# Shaping a minibinder against a Sphingomonadales phosphatase-like domain

The target was a Sphingomonadales protein annotated as a beta-lactamase hydrolase-like protein containing a phosphatase-like domain. Its sequence, which may cover just one domain, was: MAADPEDIVNWQRLDPQTTTSGLLRASDVPLLSAIGVCHVINLAPDDNPLALPDEAGLLAQAGMNYTYIPVPFDAPTEDHYAAFVQALDQADGPVHVHCIANWRVSAFFYRYHRDVLGMADDDARALLERQWTPETSDNPSAPQWARFIASPED

The site consisted mostly of loops, with hydrophobic side chains set among aspartates and arginines. The binder facing it had 67 residues and started as: MTDEEAIELLKKIIETAEEILEDKKKGKTPSENPKYNELAKNLTKEDLKKLRDLGALPAIDYYPSSR

Predicted complex (target, then binder):
């Protein structure tokens, strides 16, 4: 069994079937395959200057499925979240989810852990906060993210 | 990577982002831009970690690409 590729930026293992990170490079693709990843979900729009060119093609050559859910960092929506949940539920094997810095991804997983998996809020929060704390971040888009992850009413 | 090297990388990223924004207004994709292709070819995991350490990585939703 290959070791986790922890040199991928902002790498995090959430459980035996789920890993997350920031941006990927071409050399990371075979490393994900080596740990058994069968499906990659990208939440970052791919028109930024740091995007991995032809990510879908590189992943397909390594035998991995690809789902692209571009979430503008200043405007996460409920439709984005629903697509993310659906992609996770449909994945048949280990999944890796990434964006630019693992900020979108960690926030999406905080909601998923709390609301779908019923994880205790302190535990879900601890996983998120290895990457960032939206409520106290000085990023201009952080208020949108603090609202996005706020507890649902009932 | 030295601070000077990081500054040069940030300059290249900013220049590329500005060109991608202009290209997008003309209906072009990043893959049609030579600066994008050169940056993508040479950008390493070490570069990404340096950008993270400088606080630049989470902020590269550089404003043109997220709009």
């Amino acid at each position: 069994m290959a070791a986790d590729p922890e040199d991928i930026v902002n790498w995090q293992r959430l459980d035996p079937q789920t890993t997350t990170s920031g941006l990927l490079r071409a050399s990371d693709v075979p490393l994900l395959s080596a740990i058994g990843v069968c499906h990659v979900i990208n939440l970052a729009p791919d028109d930024n200057p740091l995007a991995l060119p032809d990510e879908a093609g590189l992943l397909a050559q390594a035998g991995m499925n690809y789902t692209y859910i571009p979430v503008p960092f200043d405007a996460p929506t409920e439709d984005h979240y629903a697509a993310f949940v659906q992609a996770l539920d449909q994945a048949d094997g280990p999944v890796h989810v990434h964006c630019i810095a693992n900020w979108r991804v960690s926030a999406f997983f905080y909601r998923y852990h709390r609301d779908v998996l019923g994880m205790a809020d302190d535990d879900a929060r601890a996983l998120l906060e290895r990457q960032w704390t939206p409520e106290t971040s000085d990023n201009p888009s952080a208020p949108q993210w603090a609202r996005f992850i706020a507890s649902p009413e009932d | 990577m030295t601070d000077e090297e990081a500054i040069e990388l940030l300059k290249k990223i900013i220049e590329t982002a500005e060109e991608i924004l202009e290209d997008k207004k003309k209906g072009k994709t990043p893959s049609e831009n030579p600066k994008y292709n050169e940056l993508a070819k040479n950008l390493t995991k070490e570069d990404l970690k340096k950008l993270r350490d400088l606080g630049a990585l989470p902020a590269i939703d550089y404003y043109p690409s997220s709009r």

Every structure and binding outcome described here was computed, and none was measured.

In the starting model, binder helix 1 gathered I13, T16, A17 and I20 around target P49, while helix 2 covered target P53. Helix 3 laid L48 against target V9, L23 and R25, and helix 4 paired D61 with target R104. Each mutant was compared with its parent, the best design up to that point.

## Mutant 1: A6F, I13L, L43I

A6F, I13L and L43I were modelled together, and the verdict was a large predicted loss. In the parent, binder I13 touched target P49 and L50, binder L43 reached that same leucine from a loop, and binder A6 had no stable partner. The mutant could not be placed reliably. Exchanging leucine and isoleucine moves a branch point, which may spoil a close fit, but no single mutation could be blamed.

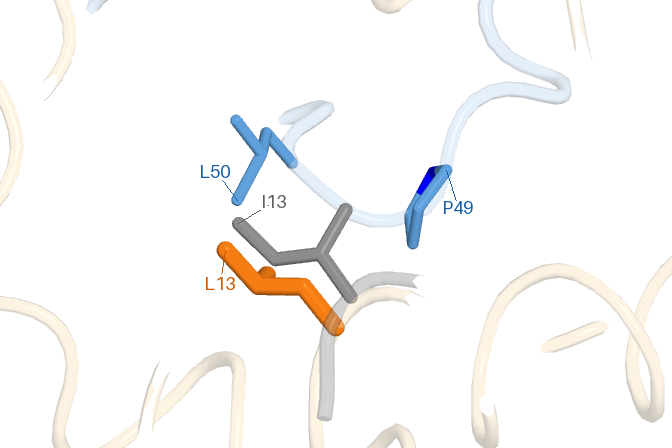
Binder mutation I13L beside target P49 and L50, with the old side chain gray, the new one orange and target residues blue. These views use one predicted model apiece and draw its polar contacts as dashes; some don't hold up in repeat predictions, and the text doesn't count them.

## Mutant 2: Y36M, A40S, L43I

Y36M, A40S and L43I were expected to strengthen the complex. On binder helix 2, M36 gave up the tyrosine's hydrogen bond to the target A51 backbone and lay against target P49 and A51. Binder S40 stayed on target P53 and added a backbone hydrogen bond to target R25, while binder I43 only grazed target R25 and L50.

The flexible methionine may have let the helix settle differently, although the mutations were not separated. All three were carried forward.

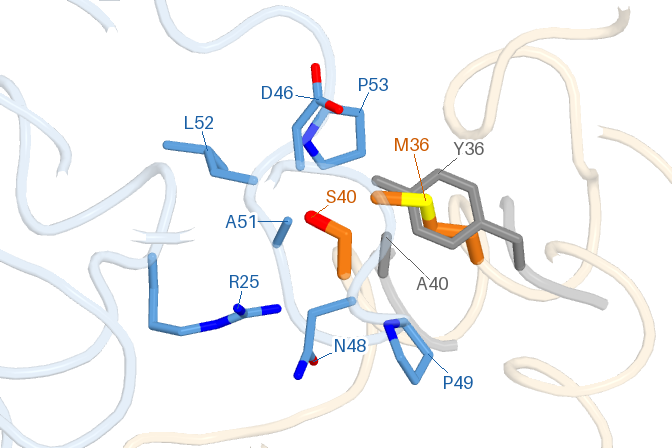
Binder mutations Y36M and A40S with target R25, P49, A51 and P53.

## Mutant 3: I20V, L48M, R52L

The predicted affinity of the I20V, L48M, R52L mutant came out behind the parent's. On binder helix 1, the shorter V20 kept target D47 but lost P49. On helix 3, M48 kept target V9 and L23 but lost R25, and binder L52 scarcely reached target N10, where the arginine had rested. The binder shifted, and its S40 lost the hydrogen bond to target R25. Thinner packing in several places was a plausible cause.

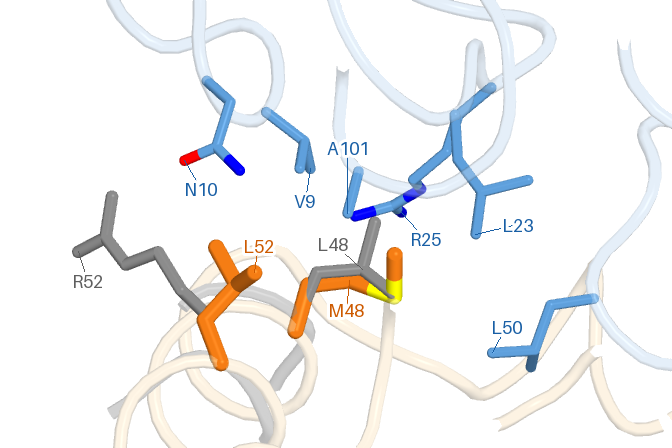
Binder mutations L48M and R52L with target V9, N10, L23 and R25.

## Mutant 4: P30K, I43W, K45T

The P30K, I43W, K45T form was predicted to grip the target far less tightly. No dependable binding geometry emerged. Binder loop residue P30 had rested on target D47, and K45 on helix 3 had formed salt bridges with target D7 and D28. Removing proline may have loosened the loop, or tryptophan may have been too bulky at binder position 43, beside target R25 and L50.

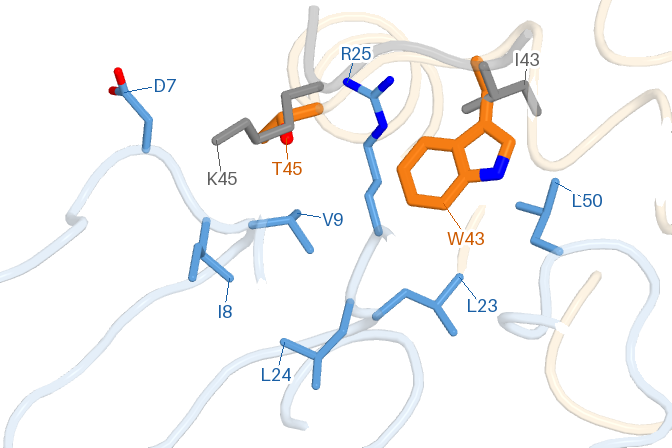
Binder mutations K45T and I43W near target D7, R25 and L50.

## Mutant 5: M36Y, L57E, P58F

For M36Y, L57E and P58F, the computed verdict was a heavy loss. M36Y restored the starting tyrosine on helix 2. On binder helix 4, L57 had covered target I100 and A101, and its neighbour P58 had sat against target A101 and W103. The mutant's placement was uncertain, but a carboxylate and a much larger ring probably suited that hydrophobic patch poorly.

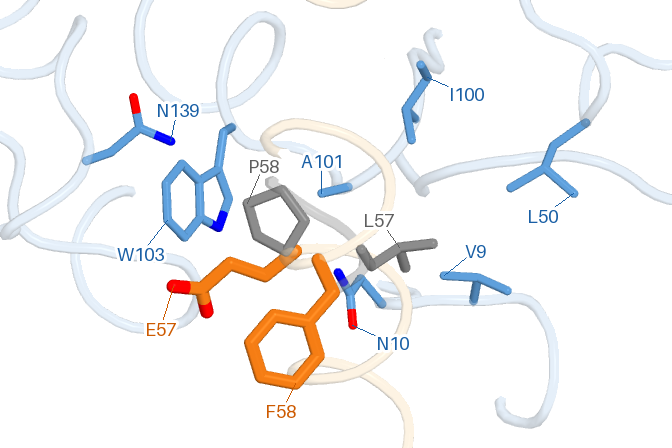
Binder mutations L57E and P58F with target I100, A101 and W103.

## Mutant 6: S31A, L48R, R52M

Combining S31A, L48R and R52M was expected to weaken the complex severely, and the model gave no trustworthy orientation. Binder loop residue S31 had only brushed target P53, whereas on helix 3, L48 had nestled against target V9, L23 and R25, and R52 had touched target N10. L48R was the natural suspect, since it would put a positive charge beside two aliphatic side chains and another arginine.

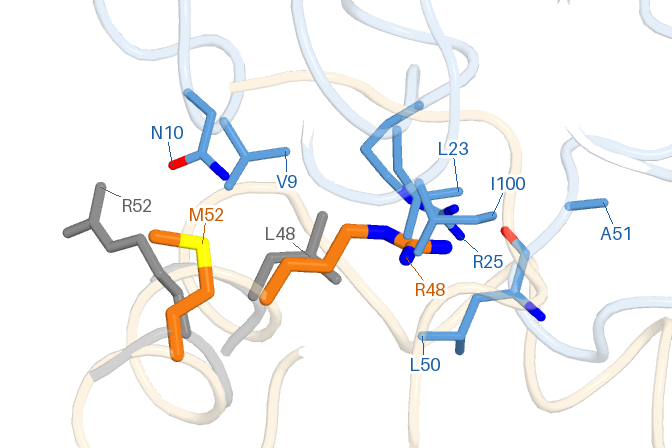
Binder mutations L48R and R52M, overlaid on the parent's pose, with target V9, N10, L23 and R25.

## Mutant 7: S40A, D61A, Y62Q

With S40A, D61A and Y62Q, predicted affinity fell far behind the parent's. Binder S40 had engaged target R25 and P53. On helix 4, D61 had touched target F73 and I100 while pairing with R104, and binder Y62 had leaned on target N139 and P140. Losing the charge pair and the aromatic ring could have unseated this helix, though the mutant's position was too uncertain to show it.

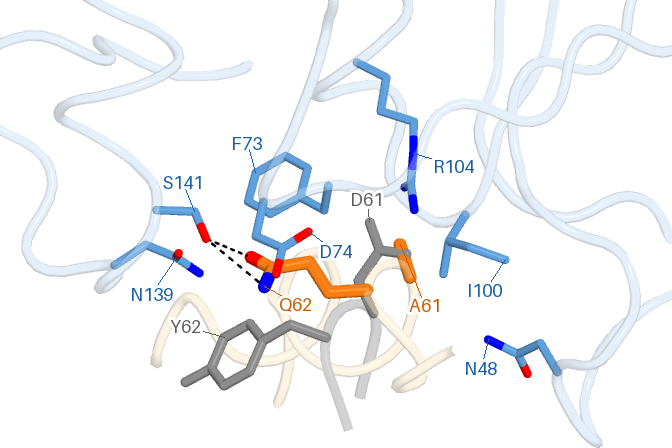
Binder mutations Y62Q and D61A with target F73, I100, R104 and N139.

## Mutant 8: T16F, K45N, P64A

The binder carrying T16F, K45N and P64A was predicted to hold the target more tightly. Binder F16 lay on target P49, as the threonine had. Binder N45 stayed against target D7 and replaced the lysine's salt bridges with a hydrogen bond to target D28. On helix 4, A64 reached target N48, where proline had made no lasting contact.

Nearby, binder M36 moved from target P49 to P53, joined by binder N37, and binder R52 gained a hydrogen bond to target N10. This mutant became the parent.

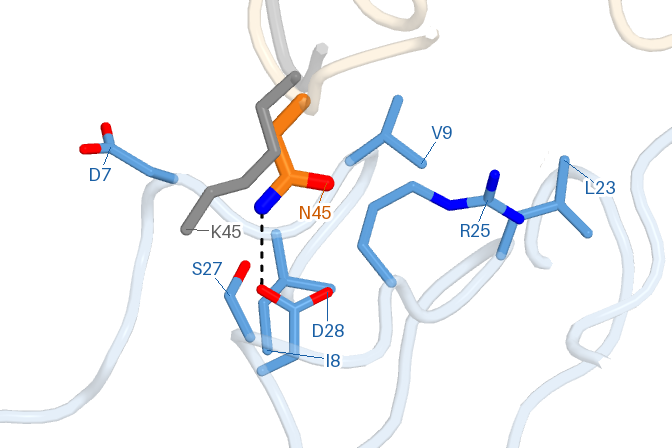
Binder mutation K45N with target D7, R25 and D28.

## Mutant 9: I20V, I43V, D61N

Modelling I20V, I43V and D61N returned a large predicted loss. Binder V20 again lost target P49 and now hardly reached D47. Binder N61 retained its packing on target F73 and I100, but offered target R104 a neutral hydrogen bond in place of a salt bridge. These changes may have outweighed the contacts of binder V43, which packed against target L50 and made a backbone hydrogen bond to target R25.

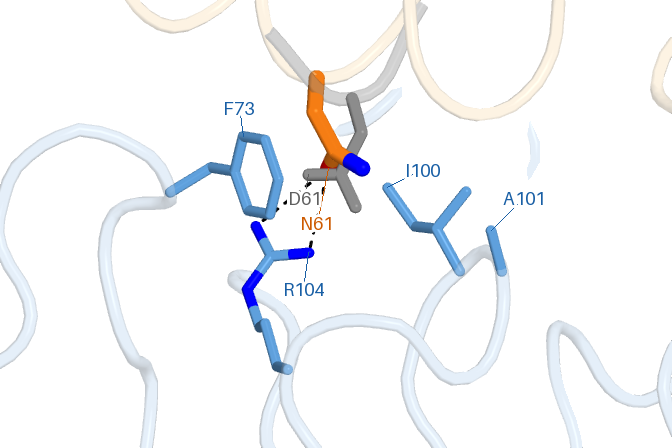
Binder mutation D61N with target F73, I100, A101 and R104.

## Mutant 10: I20H, L48Y, S65V

I20H, L48Y and S65V were expected to leave the complex much weaker, and no convincing arrangement was found. Rings replaced binder aliphatic side chains at position 20, facing target D47 and P49, and at 48, facing target V9, L23 and R25. Either may have fitted badly. On helix 4, valine also removed the hydroxyl of S65, a residue that had hydrogen-bonded to the target F73 backbone.

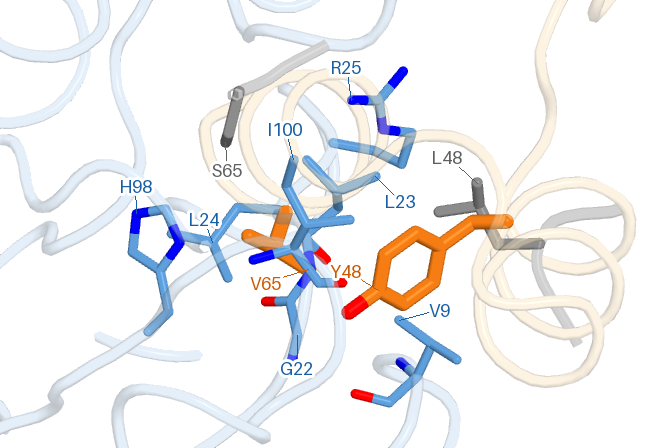
Binder mutations S65V and L48Y, overlaid on the parent's pose, with target V9, L23, R25 and I100.

## Mutant 11: N45K

The computed affinity of the N45K reversion came out far behind the parent's. The lysine on binder helix 3 touched target D7, I8 and D28 and turned the hydrogen bond with D28 into a salt bridge, while binder N37 lost target P53. These contacts did not readily explain so large a drop. Still, the lone mutation showed that the predictions preferred asparagine here, even though lysine formed a charge pair.

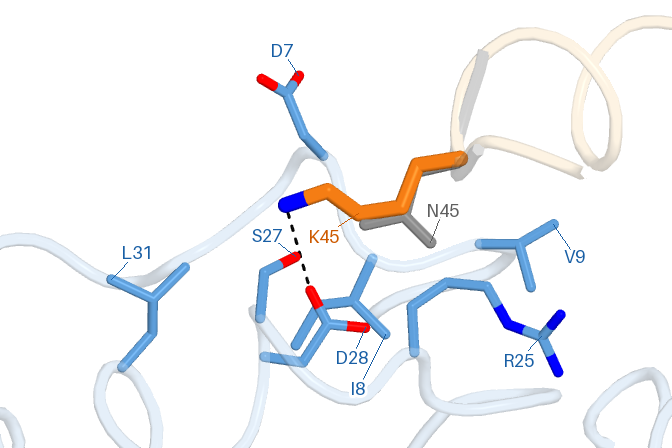
Binder mutation N45K with target D7, I8 and D28.

## Mutant 12: F16T, N45K, Y62V

The F16T, N45K, Y62V form was predicted to grip less tightly. Binder T16 remained on target P49, binder K45 paired with target D7 and D28, and binder V62 kept target P140 while adding F73. Elsewhere, binder L48 lost target V9, and binder R52 lost its hydrogen bond to target N10. The decline was milder than with N45K alone, so the other two mutations together may have offset part of its cost.

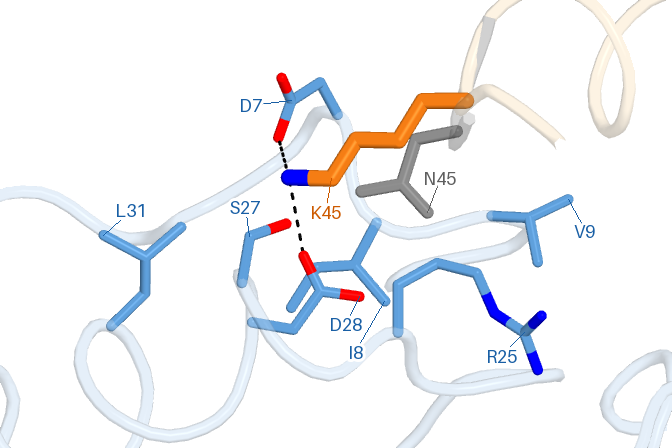
Binder mutation N45K among target D7, V9, R25 and D28.

## Mutant 13: K49Q, D61F, Y62F

The verdict on K49Q, D61F and Y62F was a steep predicted loss, with no well-defined binding mode. On binder helix 3, K49 had held target D7 through a salt bridge and a hydrogen bond to its backbone. The mutations removed that lysine's charge, the binder carboxylate facing target R104, and the hydroxyl of the ring resting on target P140. Losing salt bridges on two helices seemed the likeliest explanation.

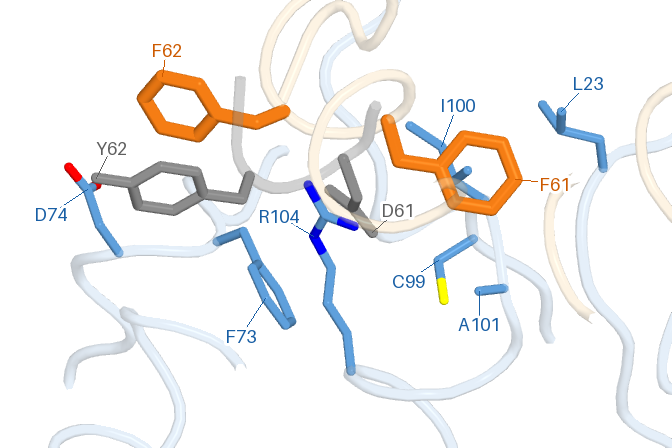
Binder mutations D61F and Y62F, overlaid on the parent's pose, with target F73, I100 and R104.

## Mutant 14: P30D, L48I, K49L

P30D, L48I and K49L were expected to weaken the complex greatly. The binder could not be positioned with confidence, leaving only the parent's contacts to reason from. Aspartate at binder position 30 may have repelled target D47, and leucine at 49 could not pair with target D7. Isoleucine at 48 would also present a different shape to target V9, L23 and R25.

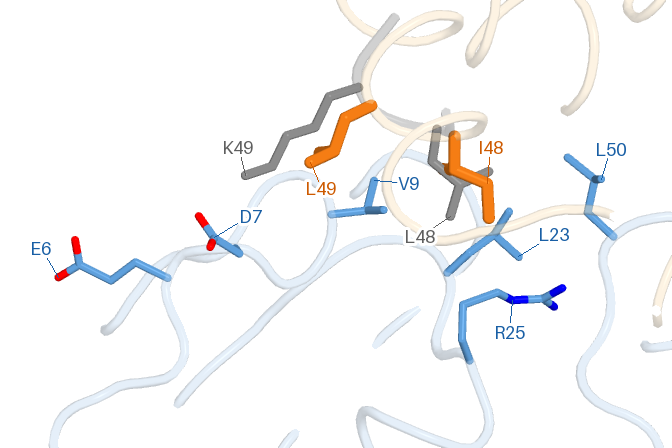
Binder mutations L48I and K49L with target D7, V9, L23 and R25.

## Mutant 15: F16I

The predicted affinity of the F16I mutant came out far ahead of the parent's. On binder helix 1, isoleucine met target P49, as phenylalanine had. Binder P30 gained target D46, binder S31 settled on target P53, and binder N45 switched its hydrogen bond from target D28 to R25. Binder K49 lost its packing on target D7, and binder R52 its hydrogen bond to target N10.

A compact, wholly nonpolar side chain may have seated helix 1 better, though the contacts alone did not account for the size of the gain. F16I was carried forward.

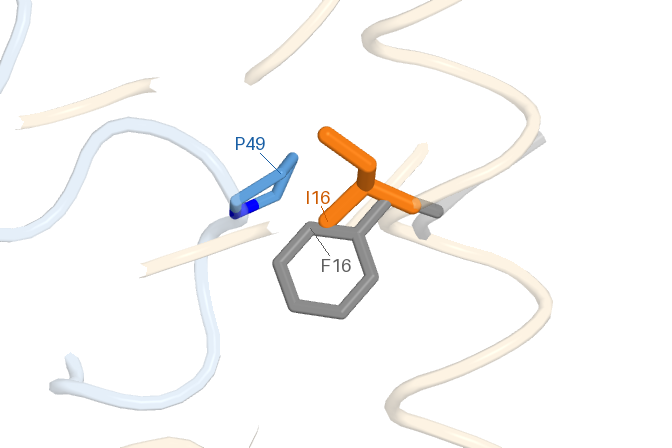
Binder mutation F16I against target P49.

## Mutant 16: I13T

The I13T form was predicted to hold the target far more loosely. Threonine on binder helix 1 still touched target P49 and L50, but it was smaller and brought a hydroxyl to a nonpolar surface, which probably cost hydrophobic burial. Some contacts appeared elsewhere, while on helix 4, P58 and D61 lost their hydrogen bonds to target N139 and N48, respectively. The parent was retained.

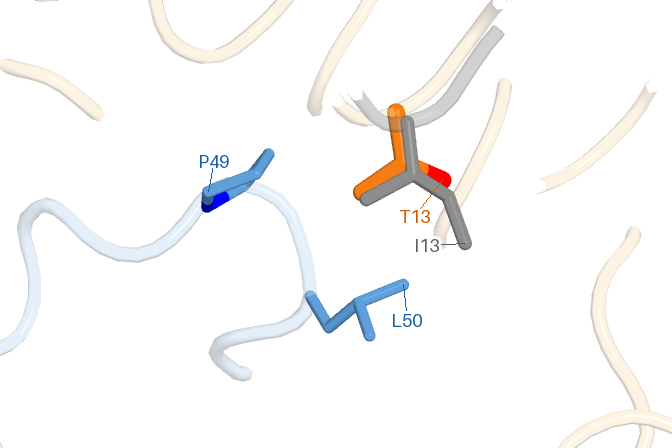
Binder mutation I13T against target P49 and L50.

## What this target wants from a binder

The best design was mutant 15, which differed from the start by T16I, Y36M, A40S, L43I, K45N and P64A. It was predicted to bind far better than the start, through a confidently modelled interface. Its sequence was: MTDEEAIELLKKIIEIAEEILEDKKKGKTPSENPKMNELSKNITNEDLKKLRDLGALPAIDYYASSR

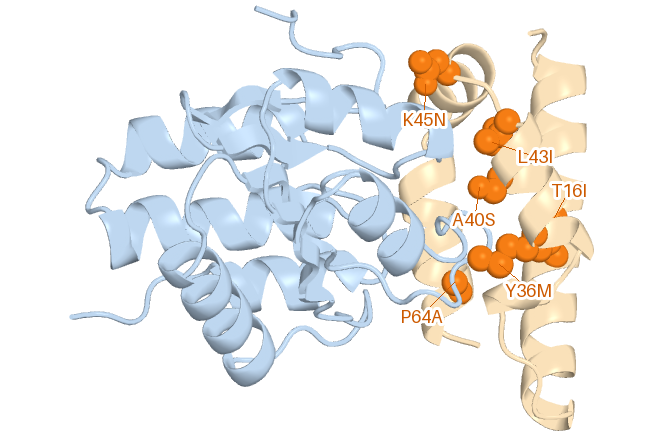
The whole final complex, with the target pale blue, the binder pale orange and side chains that differ from the start as orange spheres.

The predictions favored aliphatic packing around target P49 and L50, supplied by binder I13, I16, A17, I20 and I60. Single mutations gave the firmest evidence, preferring isoleucine over threonine at binder position 13, isoleucine over phenylalanine at 16, and asparagine over lysine at 45, beside target D7, R25 and D28.

The other preferences came from grouped mutations and were less certain. The models favored binder M36 and S40 over target P53, leucine at binder position 48 against target V9, L23 and R25, and proline at 58 against target A101 and W103. They also favored keeping binder K49 paired with target D7 and binder D61 with target R104, with the small, polar binder S65 hydrogen-bonding to target F73 and D74.

On the same grouped evidence, the predictions argued against charge at binder positions 48 and 57, bulky rings at 43, 48 and 58, valine at 20, and replacing P30 or D61. An added salt bridge or contact was no guarantee of better predicted binding.